The target is a vir region protein from Legionella, and the chain used here may represent just one domain of it.

Target sequence: MNAKRINRLFLQFGAFYGQLWRNQLKEENFIKFMKQQWQEALCEIDDRTFELAIKECRTNREFPPTLPQFVDMCRDIKRRHNFIRRVEKERPRNLEVAAFNLAKIKQQLNMKL

Its binding site is largely helical. Leu20, Trp21, Phe30, Phe33, Met34, Phe63 and Leu67 offer nonpolar surface, Gln19, Asn23 and Gln24 offer amide groups, and Lys26, Glu27, Glu40 and Glu62 carry charge. The binder is a helical miniprotein of 68 residues that meets this site mainly through its second and third helices.

Starting binder sequence: SEAELLAEIERIYREHPKKRRMFEQFGEQMMVMADLAAAKETMSREEVIRMWLRNLKEVVAEDEAAAQ

Predicted starting complex, target first:
Amino acid sequence: MNAKRINRLFLQFGAFYGQLWRNQLKEENFIKFMKQQWQEALCEIDDRTFELAIKECRTNREFPPTLPQFVDMCRDIKRRHNFIRRVEKERPRNLEVAAFNLAKIKQQLNMKL
Amino acid sequence: SEAELLAEIERIYREHPKKRRMFEQFGEQMMVMADLAAAKETMSREEVIRMWLRNLKEVVAEDEAAAQ
Repeated sequence: MNAKRINRLFLQFGAFYGQLWRNQLKEENFIKFMKQQWQEALCEIDDRTFELAIKECRTNREFPPTLPQFVDMCRDIKRRHNFIRRVEKERPRNLEVAAFNLAKIKQQLNMKL
Repeated sequence: SEAELLAEIERIYREHPKKRRMFEQFGEQMMVMADLAAAKETMSREEVIRMWLRNLKEVVAEDEAAAQ
């Protein structure tokens, strides 16, 4: 268990969101319970995905995410990362987004493999 | 009871419209934890909701003291 990164996340959310985050962190036993839930839910998330999710919270969220919302953010980031790596390995020459198949490439009349 | 605690929380929301969005976001966090506590049988939903109400009362008390 990486308790250190959960402690860091809680400090960062306090800085990002102020009282929107800190108002729930008044009772020691509840804080310990809450951190335990975040640790358990996030233990399988790699450090890169974890840090990218925190950056997204800092830049894109007015309110701190709930635990399920943060888990969903991590899953979305991992999905986007895997998609980018698959596109790079296939090396298709196109500027269009997602879900491309050979039929779309054929409309350009260039099958560059 | 849980219903009485939630009604008191809603009363606080109604009495503090400028902070309602902050309090609602705080409540979303607390309800997730209440559900998890009950599922793990470590704290009851009522215990978490009672803590939530206590925390709201502290915020209100701090605001009232600052206004004096």

Every structure and every verdict on binding below comes from computation, with no experimental measurement behind it. Each step makes substitutions in the working design, the best binder found up to that point, and is compared with it.

The first step is M22S, in helix 2, and the predicted strength of binding shrinks sharply. The binder's Met22 lies against Gln19 and Leu20 of the target, whereas the serine variant cannot be placed reliably. Serine is probably too short to cover the leucine.

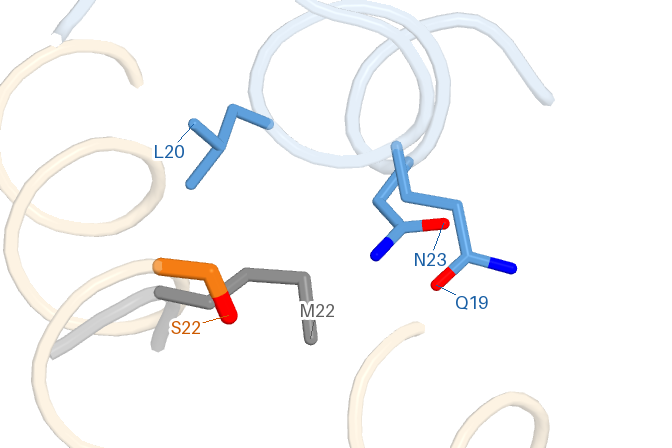
M22S overlaid on the earlier design's pose near target Gln19, Leu20 and Asn23, with the old side chain gray, the new one orange and target residues blue. These views use one predicted model apiece and draw its polar contacts as dashes; a bond that most other predictions lack is treated as absent in the text.

For A37M, also in helix 2, the computation gives weaker binding. The binder's Ala37 rests against the target's Phe33, and with methionine the arrangement of the complex becomes uncertain. A methyl group may be all that fits comfortably beside this ring.

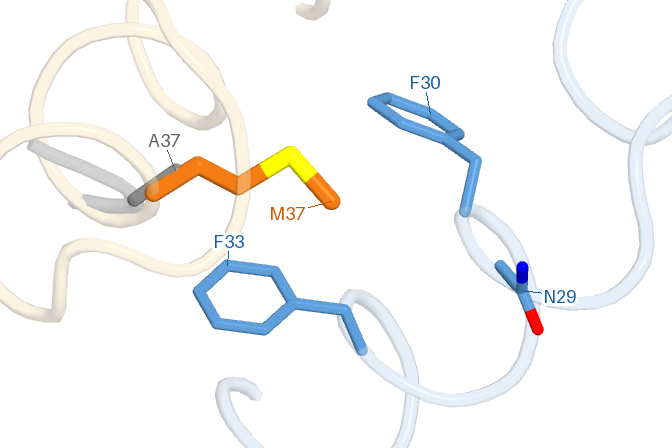
A37M beside target Asn29, Phe30 and Phe33.

Judged against the working design, M22F/E28D confers essentially no change in predicted binding. The binder's Phe22 meets target Gln19 and Leu20 as methionine did, and Asp28, like the glutamate before it, only grazes target Thr66. Position 22 seems to accept different shapes that have enough reach. The starting design is retained.

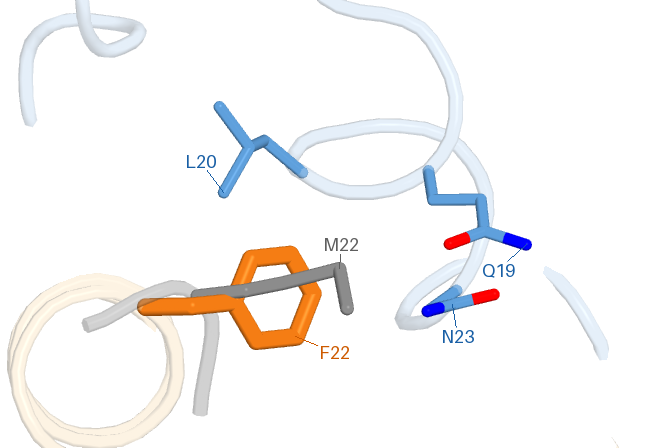
M22F beside target Gln19, Leu20 and Asn23.

The A37I variant's predicted affinity sinks far below that of the working design. No dependable complex emerges once isoleucine replaces the alanine facing target Phe33. As with methionine, crowding is the likely cause, and a side chain branched close to the backbone has less freedom to bend away.

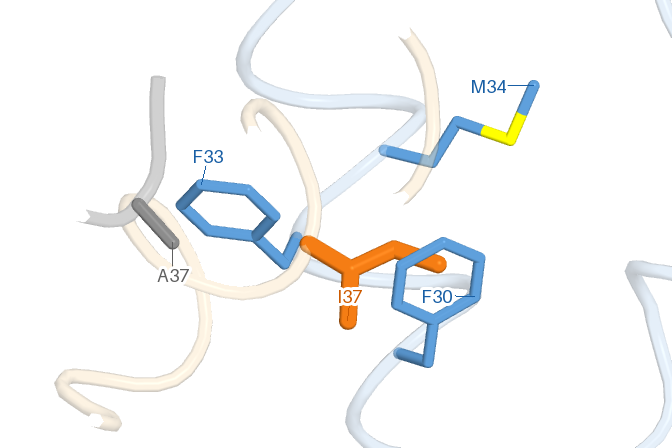
A37I overlaid on the earlier pose, with target Phe30, Phe33 and Met34.

With Q29F/K40R, the modelled strength of binding drops steeply. The binder's Gln29 touches target Gln24 and Thr66 and hydrogen-bonds to the backbone of Pro64 and Pro65, while its loop residue Lys40 touches target Gln37 and forms a salt bridge with Glu40. The variant has no well-defined position. Phenylalanine cannot make those hydrogen bonds, and arginine changes the shape of the charged group, so either could be responsible.

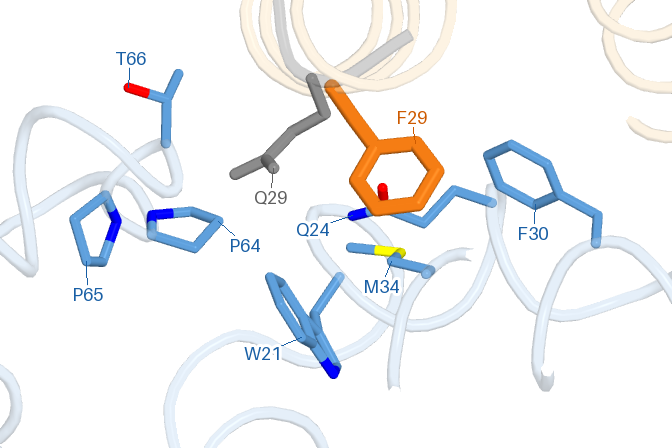
Q29F overlaid on the earlier pose, with target Trp21, Gln24, Phe30, Met34, Pro64, Pro65 and Thr66.

Q29S alone is computed to bind more weakly, and its placement is also unresolved. Serine can form hydrogen bonds, but it probably falls short of the target backbone that glutamine reaches.

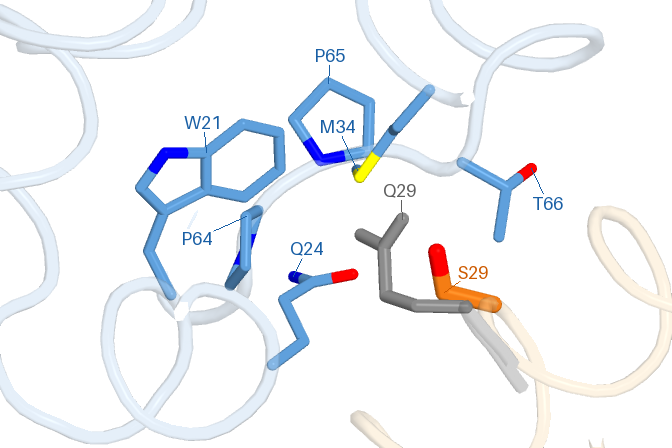
Q29S overlaid on the earlier pose, with target Trp21, Gln24, Met34 and Pro64 to Thr66.

Against the working design, Q29N leaves predicted binding about the same. The shorter amide keeps the hydrogen bond to the backbone of target Pro65 and the contact with Thr66, but gives up Gln24 and Pro64. Nearby, the binder's Met22 gains target Phe63, its Phe23 and Phe26 gain Leu20, and Phe26 leaves Asn23. These adjustments may offset the losses, but the substitution is not adopted.

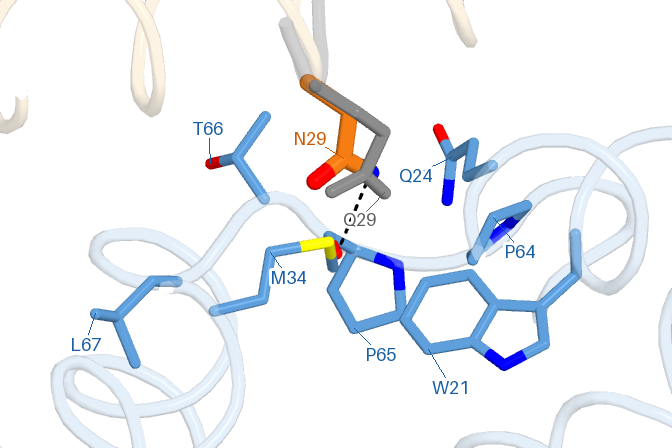
Q29N among target Trp21, Gln24, Met34 and Pro64 to Leu67.

The affinity of V32A/N55Q is expected to fall well below the working design's. The binder's Val32 covers target Thr66 and Pro68, and Asn55, in helix 3, hydrogen-bonds to the backbone of target Asn23. The variant yields no trustworthy complex. Alanine removes nonpolar surface and glutamine pushes the amide outward, and this step cannot separate their effects.

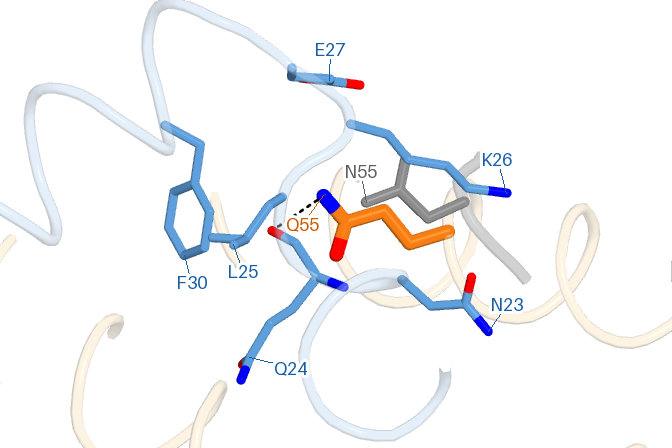
N55Q beside the target stretch from Asn23 to Glu27, and Phe30.

For Q29H/M51I, the predicted strength of binding grows. The binder's His29 keeps the contacts with target Gln24 and Thr66 and the hydrogen bond to the Pro64 backbone. It loses the bond to Pro65, but now lies against Trp21 and Pro64, plausibly because imidazole combines a flat face with polar nitrogens. In helix 3, Ile51 meets target Glu27 and Phe30 just as methionine did. The gain belongs to the pair, and both enter the working design.

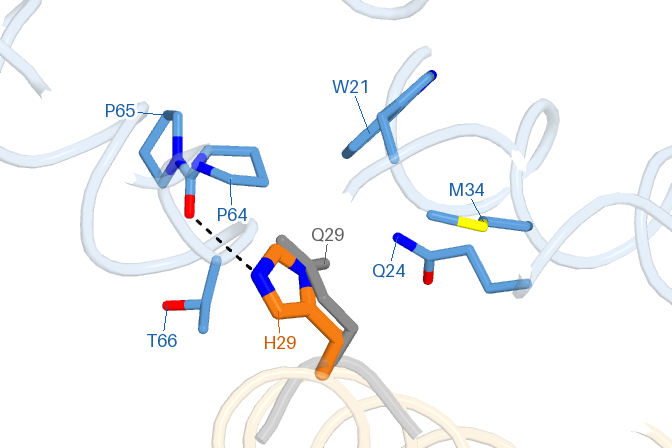
Q29H among target Trp21, Gln24, Met34 and Pro64 to Thr66.

Computation gives much weaker binding for L36Q/R54A. The binder's Leu36 leans on target Gln37, and Arg54 forms a salt bridge with target Glu27. Where the variant sits is unclear. It makes a nonpolar contact polar and removes a charge pair, and either change could be costly.

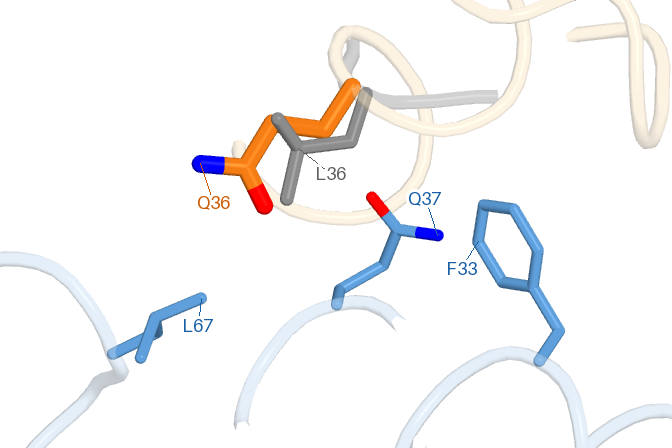
L36Q overlaid on the earlier pose, with target Phe33, Gln37 and Leu67.

Relative to the working design, M22E/F26H confers improved predicted binding. Here the binder's Met22 touches target Leu20, and Glu22 keeps that contact while adding Phe63. At position 26, phenylalanine's contact with target Asn23 gives way to histidine's with Leu20. The binder's Phe23 also reaches Leu20, and its Asn55 settles against Asn23. His29 gains a hydrogen bond to target Gln24 while letting go of Pro64 and Thr66.

Glutamate's methylene groups may supply the reach that methionine and phenylalanine have and serine lacks, while histidine may suit the neighboring target amides. Neither substitution is tested alone, and both are carried forward.

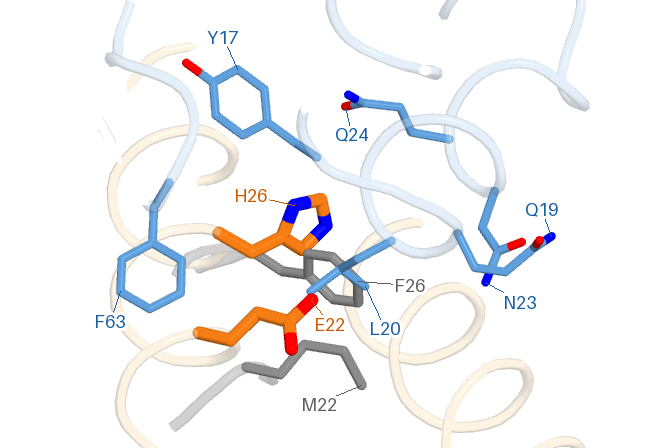
M22E/F26H with target Tyr17, Gln19, Leu20, Asn23, Gln24 and Phe63.

The E58I/E62F variant's modelled affinity lies far beneath that of the working design. In helix 3, the binder's Glu58 forms a salt bridge with target Lys26, and its Glu62 touches target Gln19. The variant finds no convincing placement. Nonpolar side chains are probably poor partners for this polar edge, although the cost of each is unknown.

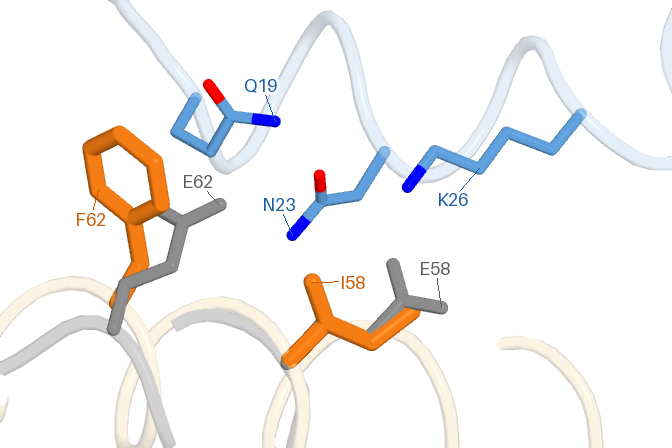
E58I/E62F overlaid on the earlier pose, with target Gln19, Asn23 and Lys26.

With the reversion I51M, the predicted strength of binding shrinks. Both side chains contact target Glu27 and Phe30, and the only loss is elsewhere, between the binder's Val32 and target Thr66. The local contacts do not explain the difference, though the stiffer isoleucine may seat the binder better. This step shows that Ile51 contributes in its own right in the current design, and it stays.

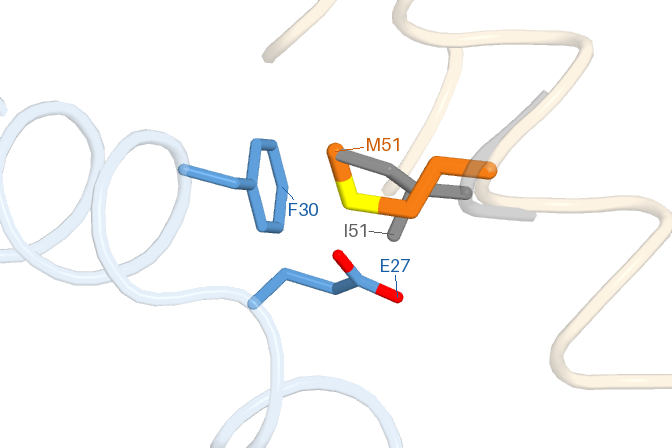
I51M beside target Glu27 and Phe30.

N55D is computed to bind far more weakly. The binder's Asn55 lies against target Asn23 and Gln24, and the aspartate variant has no reliable binding geometry. Since the two residues are nearly the same size, the likely problem is a negative charge pressed against neutral groups.

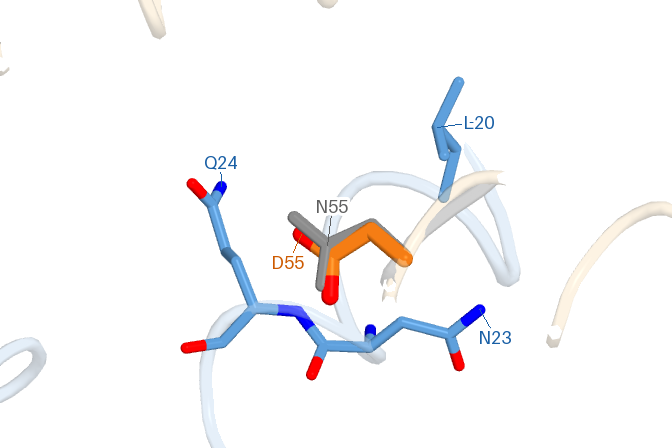
N55D overlaid on the earlier pose, with target Leu20, Asn23 and Gln24.

Compared with the working design, N55T improves predicted binding. Threonine retains the contacts with target Asn23 and Gln24 and adds Leu20. New hydrogen bonds also appear, from the binder's His26 to target Gln24 and from its Lys19 and Glu62 to target Gln19. A compact, neutral residue bearing both a methyl and a hydroxyl seems well matched to a spot where leucine adjoins amides. Thr55 joins the working design.

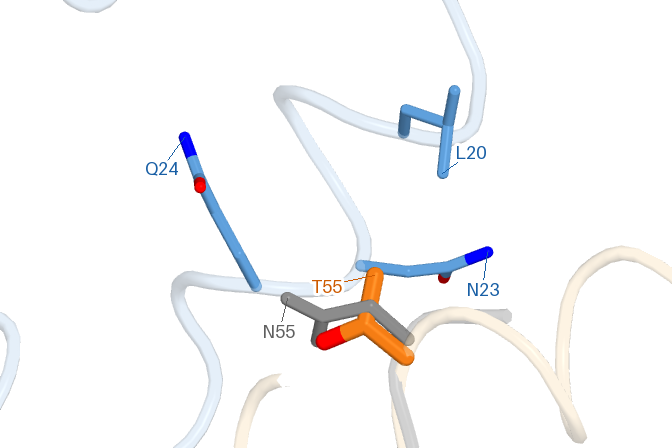
N55T beside target Leu20, Asn23 and Gln24.

The predicted affinity of M33F sinks far below the working design's. The binder's Met33, in helix 2, nestles among target Phe30, Met34 and Leu67, and with phenylalanine the complex is poorly defined. Both residues are hydrophobic, so shape probably decides: a flexible chain can follow a recess that a rigid ring cannot.

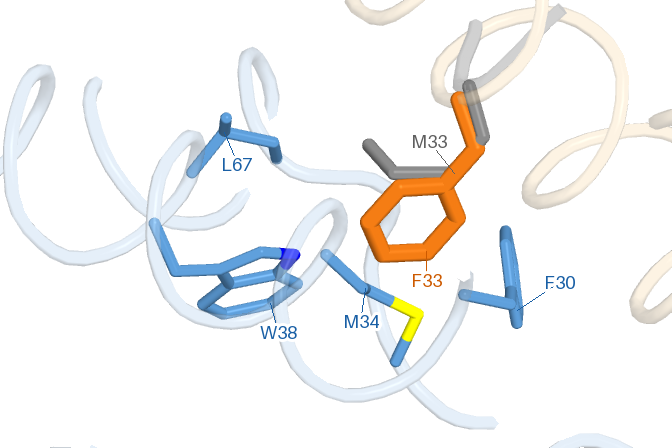
M33F overlaid on the earlier pose, with target Phe30, Met34, Trp38 and Leu67.

For E62Q, the modelled strength of binding persists at about the same level. The binder's Glu62 hydrogen-bonds to target Gln19 and Asn23, whereas glutamine keeps the bond to Asn23 and simply touches Gln19. The binder's Lys19 and Asp63 also lose their bonds to Gln19. Neither those bonds nor the charge at position 62 appears essential. The working design keeps glutamate.

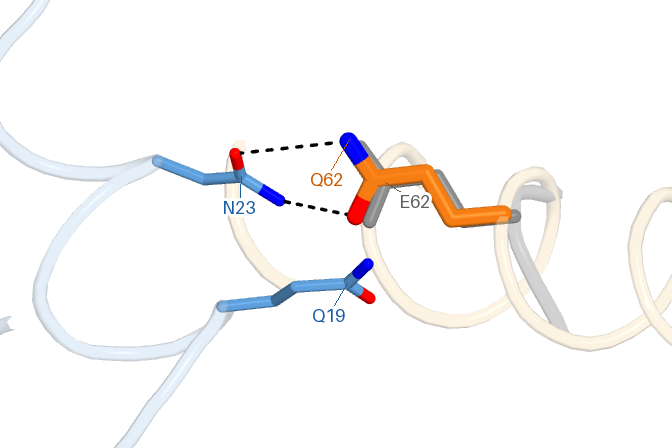
E62Q beside target Gln19 and Asn23.

Binding computed for E28D/K40R is much weaker. The binder's Glu28 only skims target Thr66 and Gln69, while Lys40 lies on target Phe33 and pairs with Glu40. The variant's position cannot be established. Suspicion falls on arginine, because E28D was tolerated alongside M22F and K40R has now appeared in two strongly disfavored pairs, but it is never isolated.

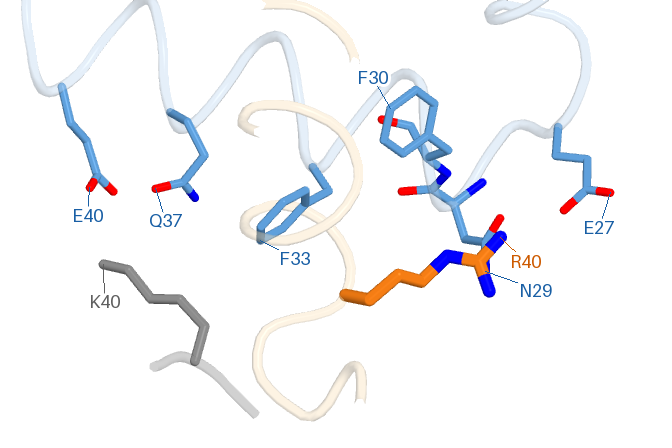
K40R overlaid on the earlier pose, with target Glu27, Asn29, Phe30, Phe33, Gln37 and Glu40.

Set against the working design, M30S confers greatly diminished predicted binding. The binder's Met30, in helix 2, presses on target Phe30, and the serine variant has no secure placement. A small polar residue probably leaves a gap beside the aromatic ring.

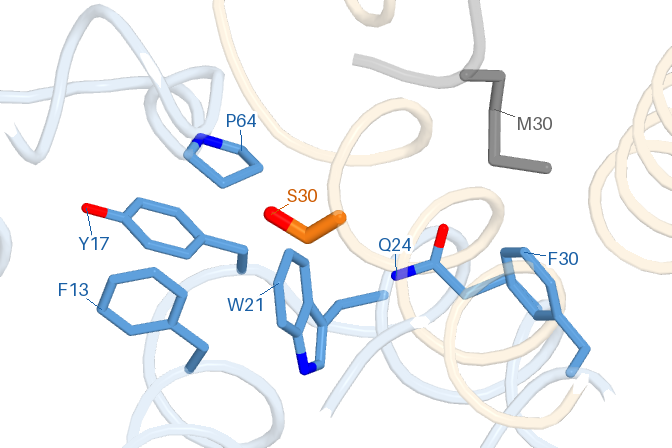
M30S overlaid on the earlier pose, with target Phe13, Tyr17, Trp21, Gln24, Phe30 and Pro64.

The best design overall is therefore M22E/F26H/Q29H/M51I/N55T. It is predicted to bind far better than the starting design, and its interface is modelled with confidence.

Final binder sequence: SEAELLAEIERIYREHPKKRREFEQHGEHMMVMADLAAAKETMSREEVIRIWLRTLKEVVAEDEAAAQ

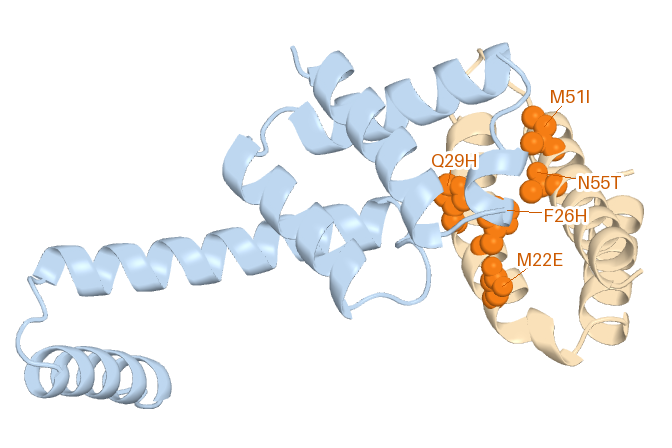
The whole final complex, with the target pale blue, the binder pale orange and side chains that differ from the start as orange spheres.

The predictions favor a closely fitted nonpolar center around the target's Phe30, Phe33, Met34 and Leu67. On the binder, this means methionine at 30 and 33, a small alanine at 37 and isoleucine at 51. Serine at 30, a phenyl ring at 33 and added bulk at 37 are all disfavored.

Around the target's Leu20, Trp21, Asn23 and Gln24, the predictions favor side chains that combine packing with polarity. Binder position 22 appears to need length, with glutamate in the best design, and position 55 prefers neutral threonine and tolerates aspartate poorly. Histidine serves at 26 and 29, though each was introduced with another substitution. Serine is best avoided at both 22 and 29.

At the rim, the favored design keeps salt bridges from binder Arg21, Lys40, Arg54 and Glu58 to target Glu62, Glu40, Glu27 and Lys26, respectively, along with the packing of its own Val32 and Leu36. The evidence here is less direct, since Arg21 is never varied and the others change only in pairs. Binder position 62 accepts either glutamate or glutamine, suggesting that a hydrogen-bonding group matters more there than a charge.